Side-chain variants of a minibinder against a Bacillus SMI1/KNR4 family protein

The target was an SMI1/KNR4 family protein from Bacillus, possibly a single domain of it. Its site was a short, mostly hydrophobic stretch of helix and loop with acidic residues nearby.

Target sequence: MEKSVLEKIELIKDILDNDPFCLLIGEIIEAEKKIDERLEEDPLKDYNFIIKKYELLNGGVITIYGHLKRESIQFYTEDMPGGTDKWVCIGKIERYPLFINKINGEVSCLYGDLINQNFIIESYGDFNNFLQHYYVGKRYCELGNKFVQFGGISETVGSKEDDWYQLLESNNLL

Starting sequence of the 80-residue minibinder: GKLLVALLKDGNIYILDAETLKPKGKPFTDPDTPPDKVGDPDDVIFAMEFSEEQLKDPANQERLEKFIRRLRRRYERRRQ

Backbone model:
């Protein structure tokens, strides 16, 4: 896990915890049990590190859940190619489930409606790349374009009206 | 003094005196509930404490309006 990503997350958490005007812009909750992560070469290393440290990473349209919520959202993996054997559901972008590939560590989101077979799977690189560029980075504003294709609320993502993106920008985190 | 910006069960957002829980002027919302019903702590869904200076400072007005908007959005989601 890149040190700069962890530093940004902790800075944002300090802002959210200490500025009453920033409450509800996002939510970053520490995990109750901080288990030391073993440094092993595996595709889920960075994800496992984060969910041992945090129970919730929420900002704008992005939500990543920790251990307490993980089991309750795994039913979404049945919708992905390769199913539960290949994917772990880790959270969501707006209302769309977000996954990590157990084999290669790629983070992907399933946009659309499987009932009507109108869906797209979009990839964001590995977990560190997702956090660095999409959660606390400039590429966050690109997520709105996908919502336009599916009738979402994409016109506010990354705009002046997006409190999460404005928090990142005003604190020089982009 | 200390003030509360509070979301109540009626869906309205009030500014309350933190000690007495009595309203201090009108909120940014247009409440449908008569003001004489406000003051019951059991009706508070969410509250955040601010100093009077923080809420009256013109430099904070835009941030306060955005904060109020976020509270209303939270209430609307819970009703679903």
């Amino acid at each position: 896990m890149e040190k700069s990503v962890l530093e940004k997350i902790e800075l944002i958490k300090d802002i959210l915890d200490n500025d009453p005007f920033c409450l509800l812009i996002g939510e970053i909750i520490e995990a109750e049990k901080k288990i030391d992560e073993r440094l092993e070469e595996d595709p889920l290393k960075d994800y496992n590190f984060i969910i041992k440290k945090y129970e919730l990473l929420n900002g704008g349209v992005i939500t990543i859940y920790g251990h307490l919520k993980r089991e309750s959202i795994q039913f979404y993996t049945e919708d992905m190619p390769g199913g539960t054997d290949k994917w772990v559901c880790i959270g969501k972008i707006e209302r769309y489930p977000l996954f990590i590939n157990k084999i290669n560590g790629e983070v992907s989101c399933l946009y659309g409606d499987l009932i009507n077979q109108n869906f797209i799977i979009e990839s964001y690189g590995d977990f560190n790349n997702f956090l660095q560029h999409y959660y606390v980075g400039k590429r966050y504003c690109e997520l709105g374009n996908k919502f336009v294709q599916f009738g979402g609320i994409s016109e506010t993502v990354g705009s002046k009206e997006d409190d999460w993106y404005q928090l990142l920008e005003s604190n020089n985190l982009l | 003094g200390k003030l509360l910006v509070a979301l109540l069960k009626d869906g309205n957002i009030y500014i309350l005196d933190a000690e007495t829980l009595k309203p201090k002027g009108k909120p940014f919302t247009d409440p449908d509930t008569p003001p004489d019903k406000v003051g019951d702590p059991d009706d508070v869904i969410f509250a955040m404490e601010f100093s009077e200076e923080q809420l009256k400072d013109p430099a904070n007005q835009e941030r306060l309006e955005k904060f109020i908007r976020r509270l209303r959005r939270r209430y609307e989601r819970r009703r679903q």

On the target, the site comprised P20, F21, C22 and D163 in helices and D19, L23, L24, I25 and E161 in loops. The binder faced it with strand 3 and helices 1 and 2. Each mutant was made from the best design at that point, called the parent sequence, and was compared with it. All structures and changes in binding described here were predicted by computation, and none was measured.

Mutant 1. The edit R63→N replaced an arginine in binder helix 2 that formed a salt bridge with target D19 and lay against target F21. In the prediction, this mutant looked like a step backward, and the parent sequence was kept. No reliable bound structure emerged, so the contacts of N63 were unknown. Asparagine is shorter than arginine and uncharged, and it probably gave up both the ion pair and some cover for the aromatic ring.

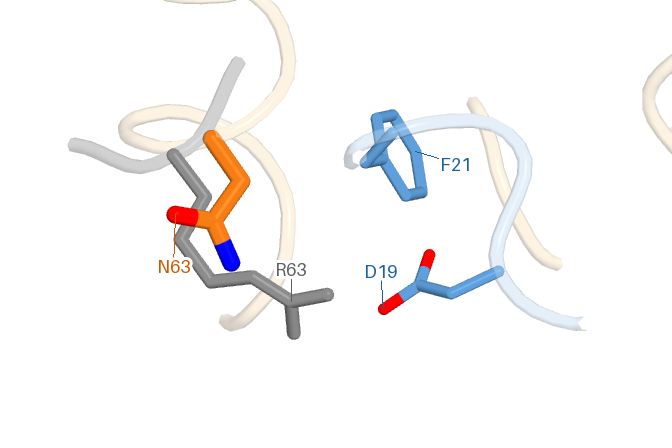
Binder edit R63→N beside target D19 and F21, with the old side chain in gray, the new one in orange and target residues in blue. Each close-up shows one of several predicted models, with close polar atoms joined by dashes; the text goes by what most predictions agree on, which may be fewer bonds.

Mutant 2. The edit R70→V changed another arginine of binder helix 2. R70 hydrogen-bonded to the backbone of target F21 and L23, rested against L24 and I25, and formed a salt bridge with D163. The variant was predicted to bind far less strongly than the parent sequence and was dropped. It could not be placed on the target with confidence. A valine side chain can neither donate hydrogen bonds nor pair with a carboxylate, which likely explained much of the loss.

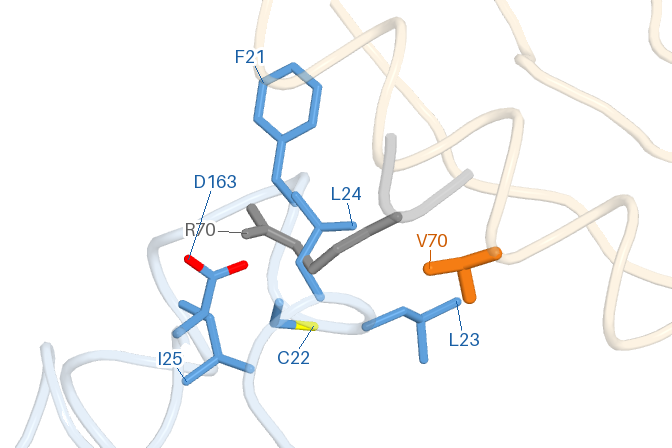
Binder edit R70→V with target F21, C22, L23, L24, I25 and D163.

Mutant 3. The edit R70→I put isoleucine in place of the same binder arginine, which linked the target backbone to D163. The substitution sharply reduced computed affinity and was not retained. The modelled complex was again uncertain. Isoleucine offers one more carbon than valine, but the similar outcome suggested that a little extra hydrophobic surface could not replace the reach and polar bonds of arginine.

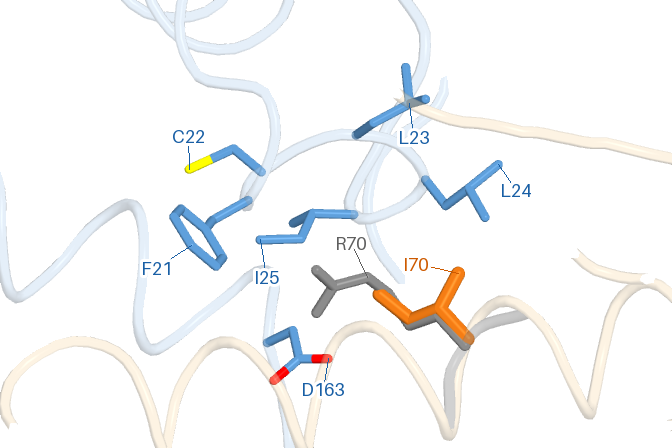
Binder edit R70→I, laid onto the parent's pose, with target F21, C22, L23, L24, I25 and D163.

Mutant 4. The edits F50→V in binder strand 3 and K66→E in helix 2 were made together. F50 sat against target P20 and F21, whereas K66 only grazed target K160 and D163. As modelled, the mutant looked like a large step backward, and neither edit was kept. Its contacts could not be assigned. Valine may have left a gap beside the proline and phenylalanine rings, and glutamate may have been repelled by D163, but the two effects were not separated.

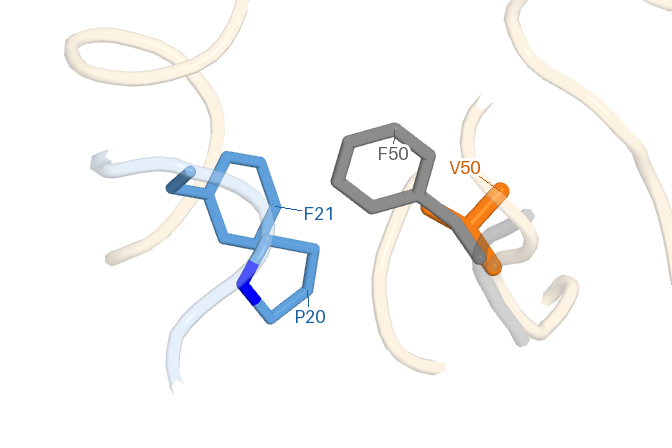
Binder edit F50→V, laid onto the parent's pose, with target P20 and F21.

Mutant 5. The edit N60→T altered an asparagine in binder helix 2 that contacted target F21. It seemed from the calculation that the variant bound much more weakly than the parent sequence, and it was set aside. No dependable binding geometry was obtained. Threonine branches close to the backbone and might have disturbed the helix or fitted poorly against F21, although the original contact alone did not explain so large an effect.

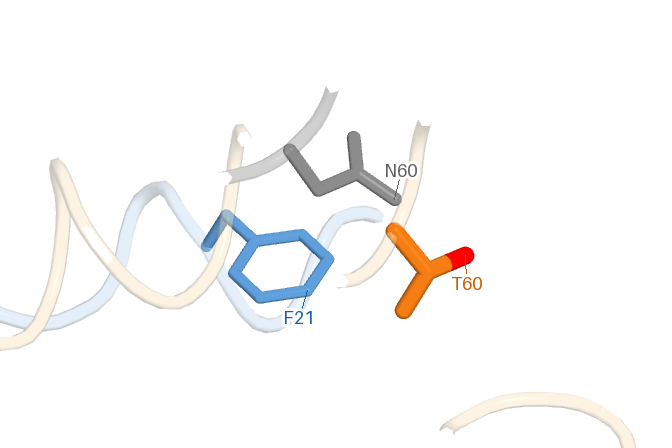
Binder edit N60→T beside target F21.

Mutant 6. The edit R74→P lay farther along binder helix 2, where the arginine made only glancing contact with target L24. The substitution greatly lowered predicted affinity, and the parent sequence stood. The mutant's position on the target was unresolved. Because R74 contributed little direct contact, the likelier cause was proline itself, which lacks a backbone amide hydrogen and could have distorted the helix carrying binder R70 and L71.

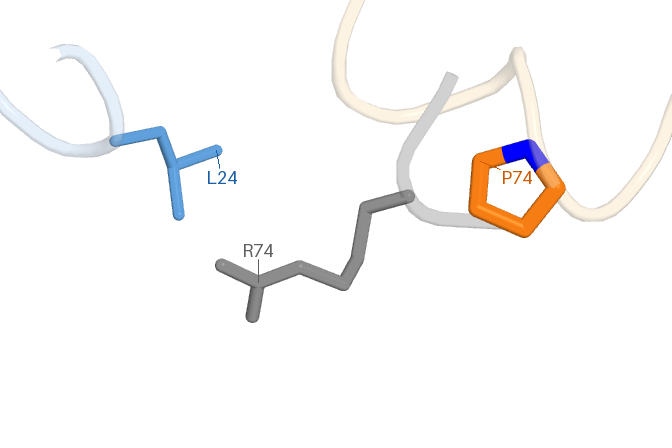
Binder edit R74→P, superposed on the parent's pose, beside target L24.

Mutant 7. The edit F46→L exchanged a phenylalanine in binder strand 3 that leaned on target L23. This mutant looked like an improvement in predicted binding and became the parent sequence. L46 kept the contact with L23 and also reached target L24. The smaller, more flexible side chain probably fitted these adjacent leucines better than a flat ring had.

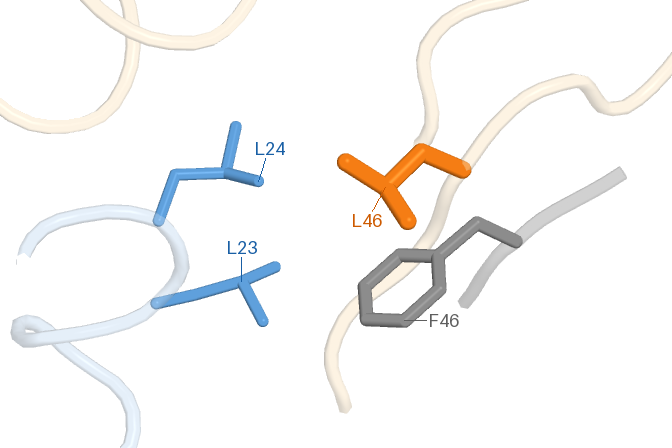
Binder edit F46→L with target L23 and L24.

Mutant 8. The edits R63→N and K66→E were combined in binder helix 2. R63 paired with target D19 and touched F21, while K66 brushed target K160 and D163. The variant was expected to bind far less strongly than the parent sequence and was discarded. It yielded no trustworthy complex. The drop was larger than for R63→N alone, hinting that negative charge near an acidic part of the target added a penalty. However, the parent sequences differed, and K66→E was never examined by itself.

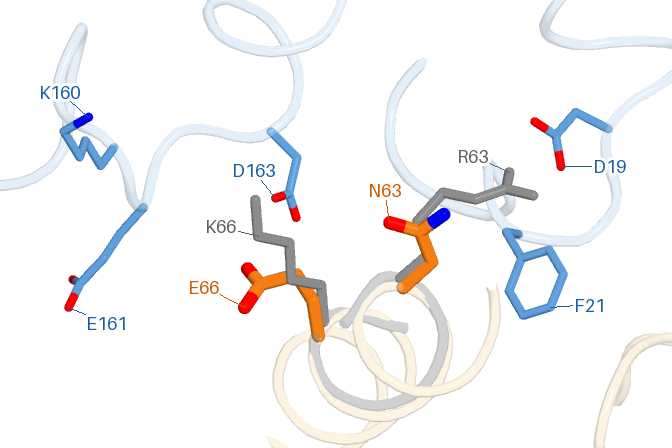
Binder edits R63→N and K66→E, laid onto the parent's pose, with target D19, F21, K160, E161 and D163.

Mutant 9. The edit K56→S shortened a lysine in binder helix 1 that had no persistent contact with the target. The substitution was about neutral with respect to computed affinity and was not carried forward. S56 likewise made no lasting contact, which suggested that neither length nor charge mattered much here.

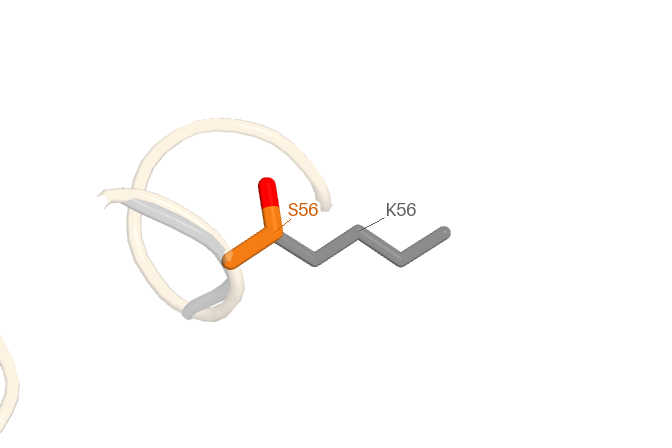
Binder edit K56→S, with no target residue near enough to be drawn.

Mutant 10. The edits F67→W and R70→M fell about one turn apart in binder helix 2. F67 lay against target F21 and L23. R70 bonded to the backbone of those residues, contacted L24 and I25, and both touched and paired with D163. In the model, the mutant looked like a major setback, and both edits were dropped. No convincing bound arrangement was found. Methionine has much of arginine's length but lacks its charge and hydrogen-bond donors, and tryptophan may have been too bulky. Either edit, or both, could have been responsible.

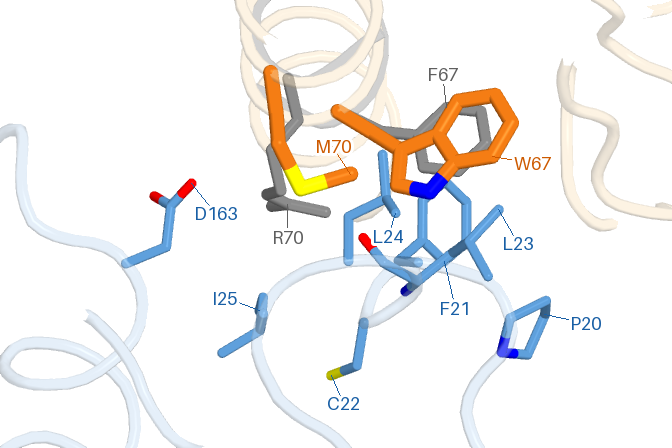
Binder edits F67→W and R70→M, laid onto the parent's pose, with target P20, F21, C22, L23, L24, I25 and D163.

Mutant 11. The edit R63→L placed leucine where the binder arginine had formed a salt bridge with target D19 and flanked F21. The variant appeared in the prediction to bind far more weakly than the parent sequence, which was retained. The contacts of L63 could not be established. Since neither a polar nor a hydrophobic uncharged residue had stood in for arginine, its pairing with D19 was probably the important feature.

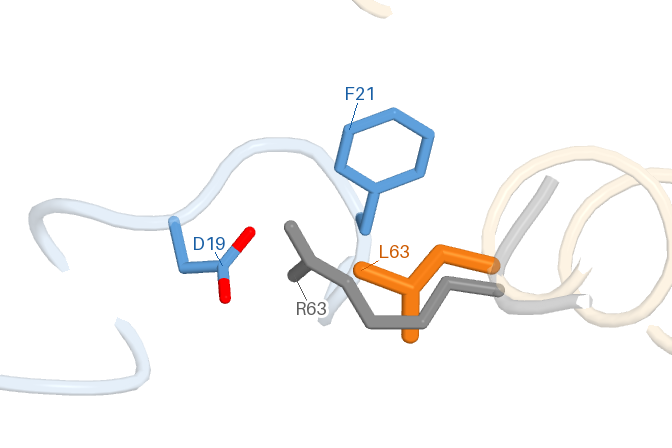
Binder edit R63→L, superposed on the parent's pose, with target D19 and F21.

Mutant 12. The edits G39→V in a binder loop and R74→F in helix 2 were introduced together. G39 had no stable contact with the target, and R74 only skimmed target L24. The double substitution enhanced predicted affinity, and both edits entered the parent sequence. F74 now packed against L24, while V39 still made no steady contact. A hydrophobic ring suits a leucine partner and, unlike proline, preserves helical hydrogen bonding. This made R74→F a plausible source of the gain, but it was not isolated, and an indirect effect of G39→V remained possible.

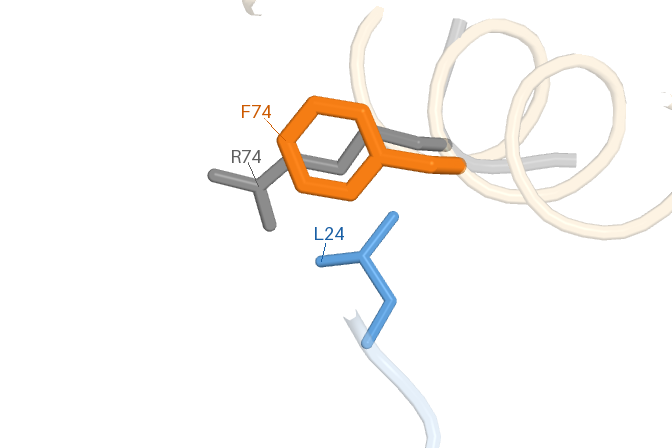
Binder edit R74→F beside target L24.

Mutant 13. The edit R70→E reversed the charge of the binder helix 2 residue that engaged the backbone of target F21 and L23, along with L24, I25 and D163. Computationally, the mutant looked like a long step backward and was rejected. Its binding mode remained uncertain. Glutamate cannot donate hydrogen bonds to backbone carbonyls and would likely repel D163. Because uncharged replacements had also fared very poorly, loss of the guanidinium group was the simplest shared explanation.

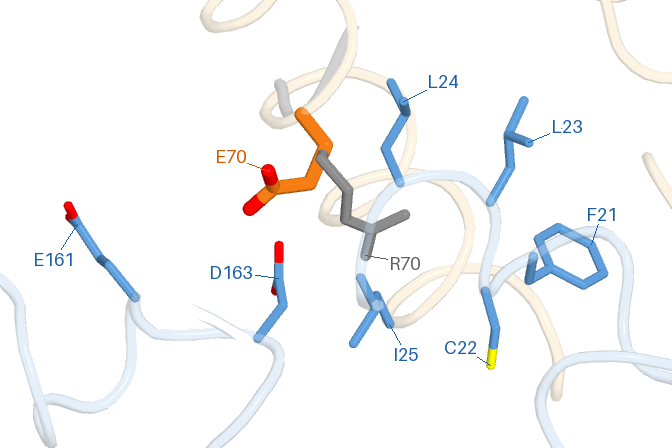
Binder edit R70→E, laid onto the parent's pose, with target F21, C22, L23, L24, I25, E161 and D163.

Mutant 14. The edit L55→D changed a leucine in binder helix 1 that lightly touched target F21. The variant was computed to bind much less strongly than the parent sequence and was not kept. D55 made no consistent target contact. Elsewhere, binder F50 lost its packing against target P20 and F21, while binder M48 gained contact with F21. The leucine may therefore have supported the hydrophobic cluster around F21, which a charged aspartate rearranged.

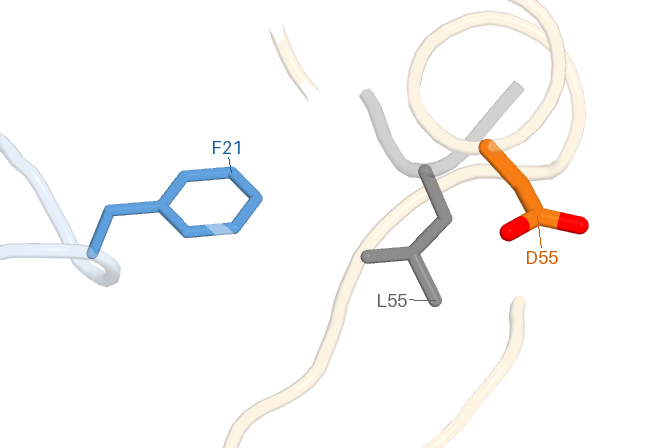
Binder edit L55→D beside target F21.

Mutant 15. The edit F67→L replaced the ring in binder helix 2 that contacted target F21 and L23. The substitution increased modelled affinity and was adopted. L67 packed against L23 but no longer against F21, and binder L71 regained a contact with target L24 that it had made in the starting design. A smaller side chain may have let the helix settle more closely against the target's leucines.

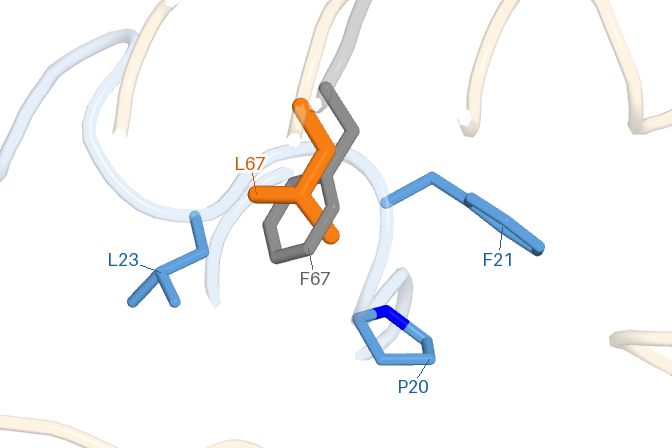
Binder edit F67→L with target P20, F21 and L23.

Mutant 15 was the best design overall. It carried G39→V, F46→L, F67→L and R74→F, was predicted to bind far better than the starting sequence, and had a confidently modelled interface.

Final sequence: GKLLVALLKDGNIYILDAETLKPKGKPFTDPDTPPDKVVDPDDVILAMEFSEEQLKDPANQERLEKLIRRLRRFYERRRQ

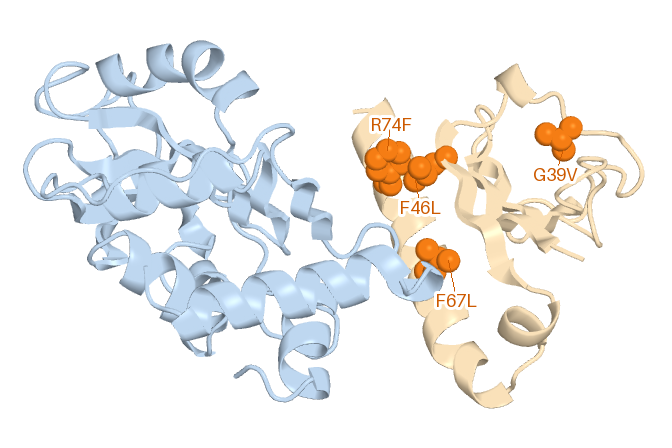
The whole final complex, with the target in pale blue, the binder in pale orange and the side chains that differ from the start as orange spheres.

Taken together, the predictions favored a binder that covered target P20, F21, L23 and L24 with mostly hydrophobic side chains and met the neighboring aspartates with arginines. Binder R70 tied the backbone of target F21 and L23 to D163, binder R63 paired with target D19, and no replacement tried matched either arginine. Target F21 was surrounded by binder F50, Q54, L55, N60, R63 and L64, while binder M48 spanned target P20 and L23. Against target L23 and L24, leucine was preferred to phenylalanine at binder positions 46 and 67. Binder L71 and F74 added cover for L24, although F74 was assessed only together with V39.

The predictions argued against removing either arginine, placing proline at position 74 within helix 2, or introducing threonine at 60 or aspartate at 55. Valine at 50, glutamate at 66 and tryptophan at 67 were also suspect, but each appeared only alongside another edit.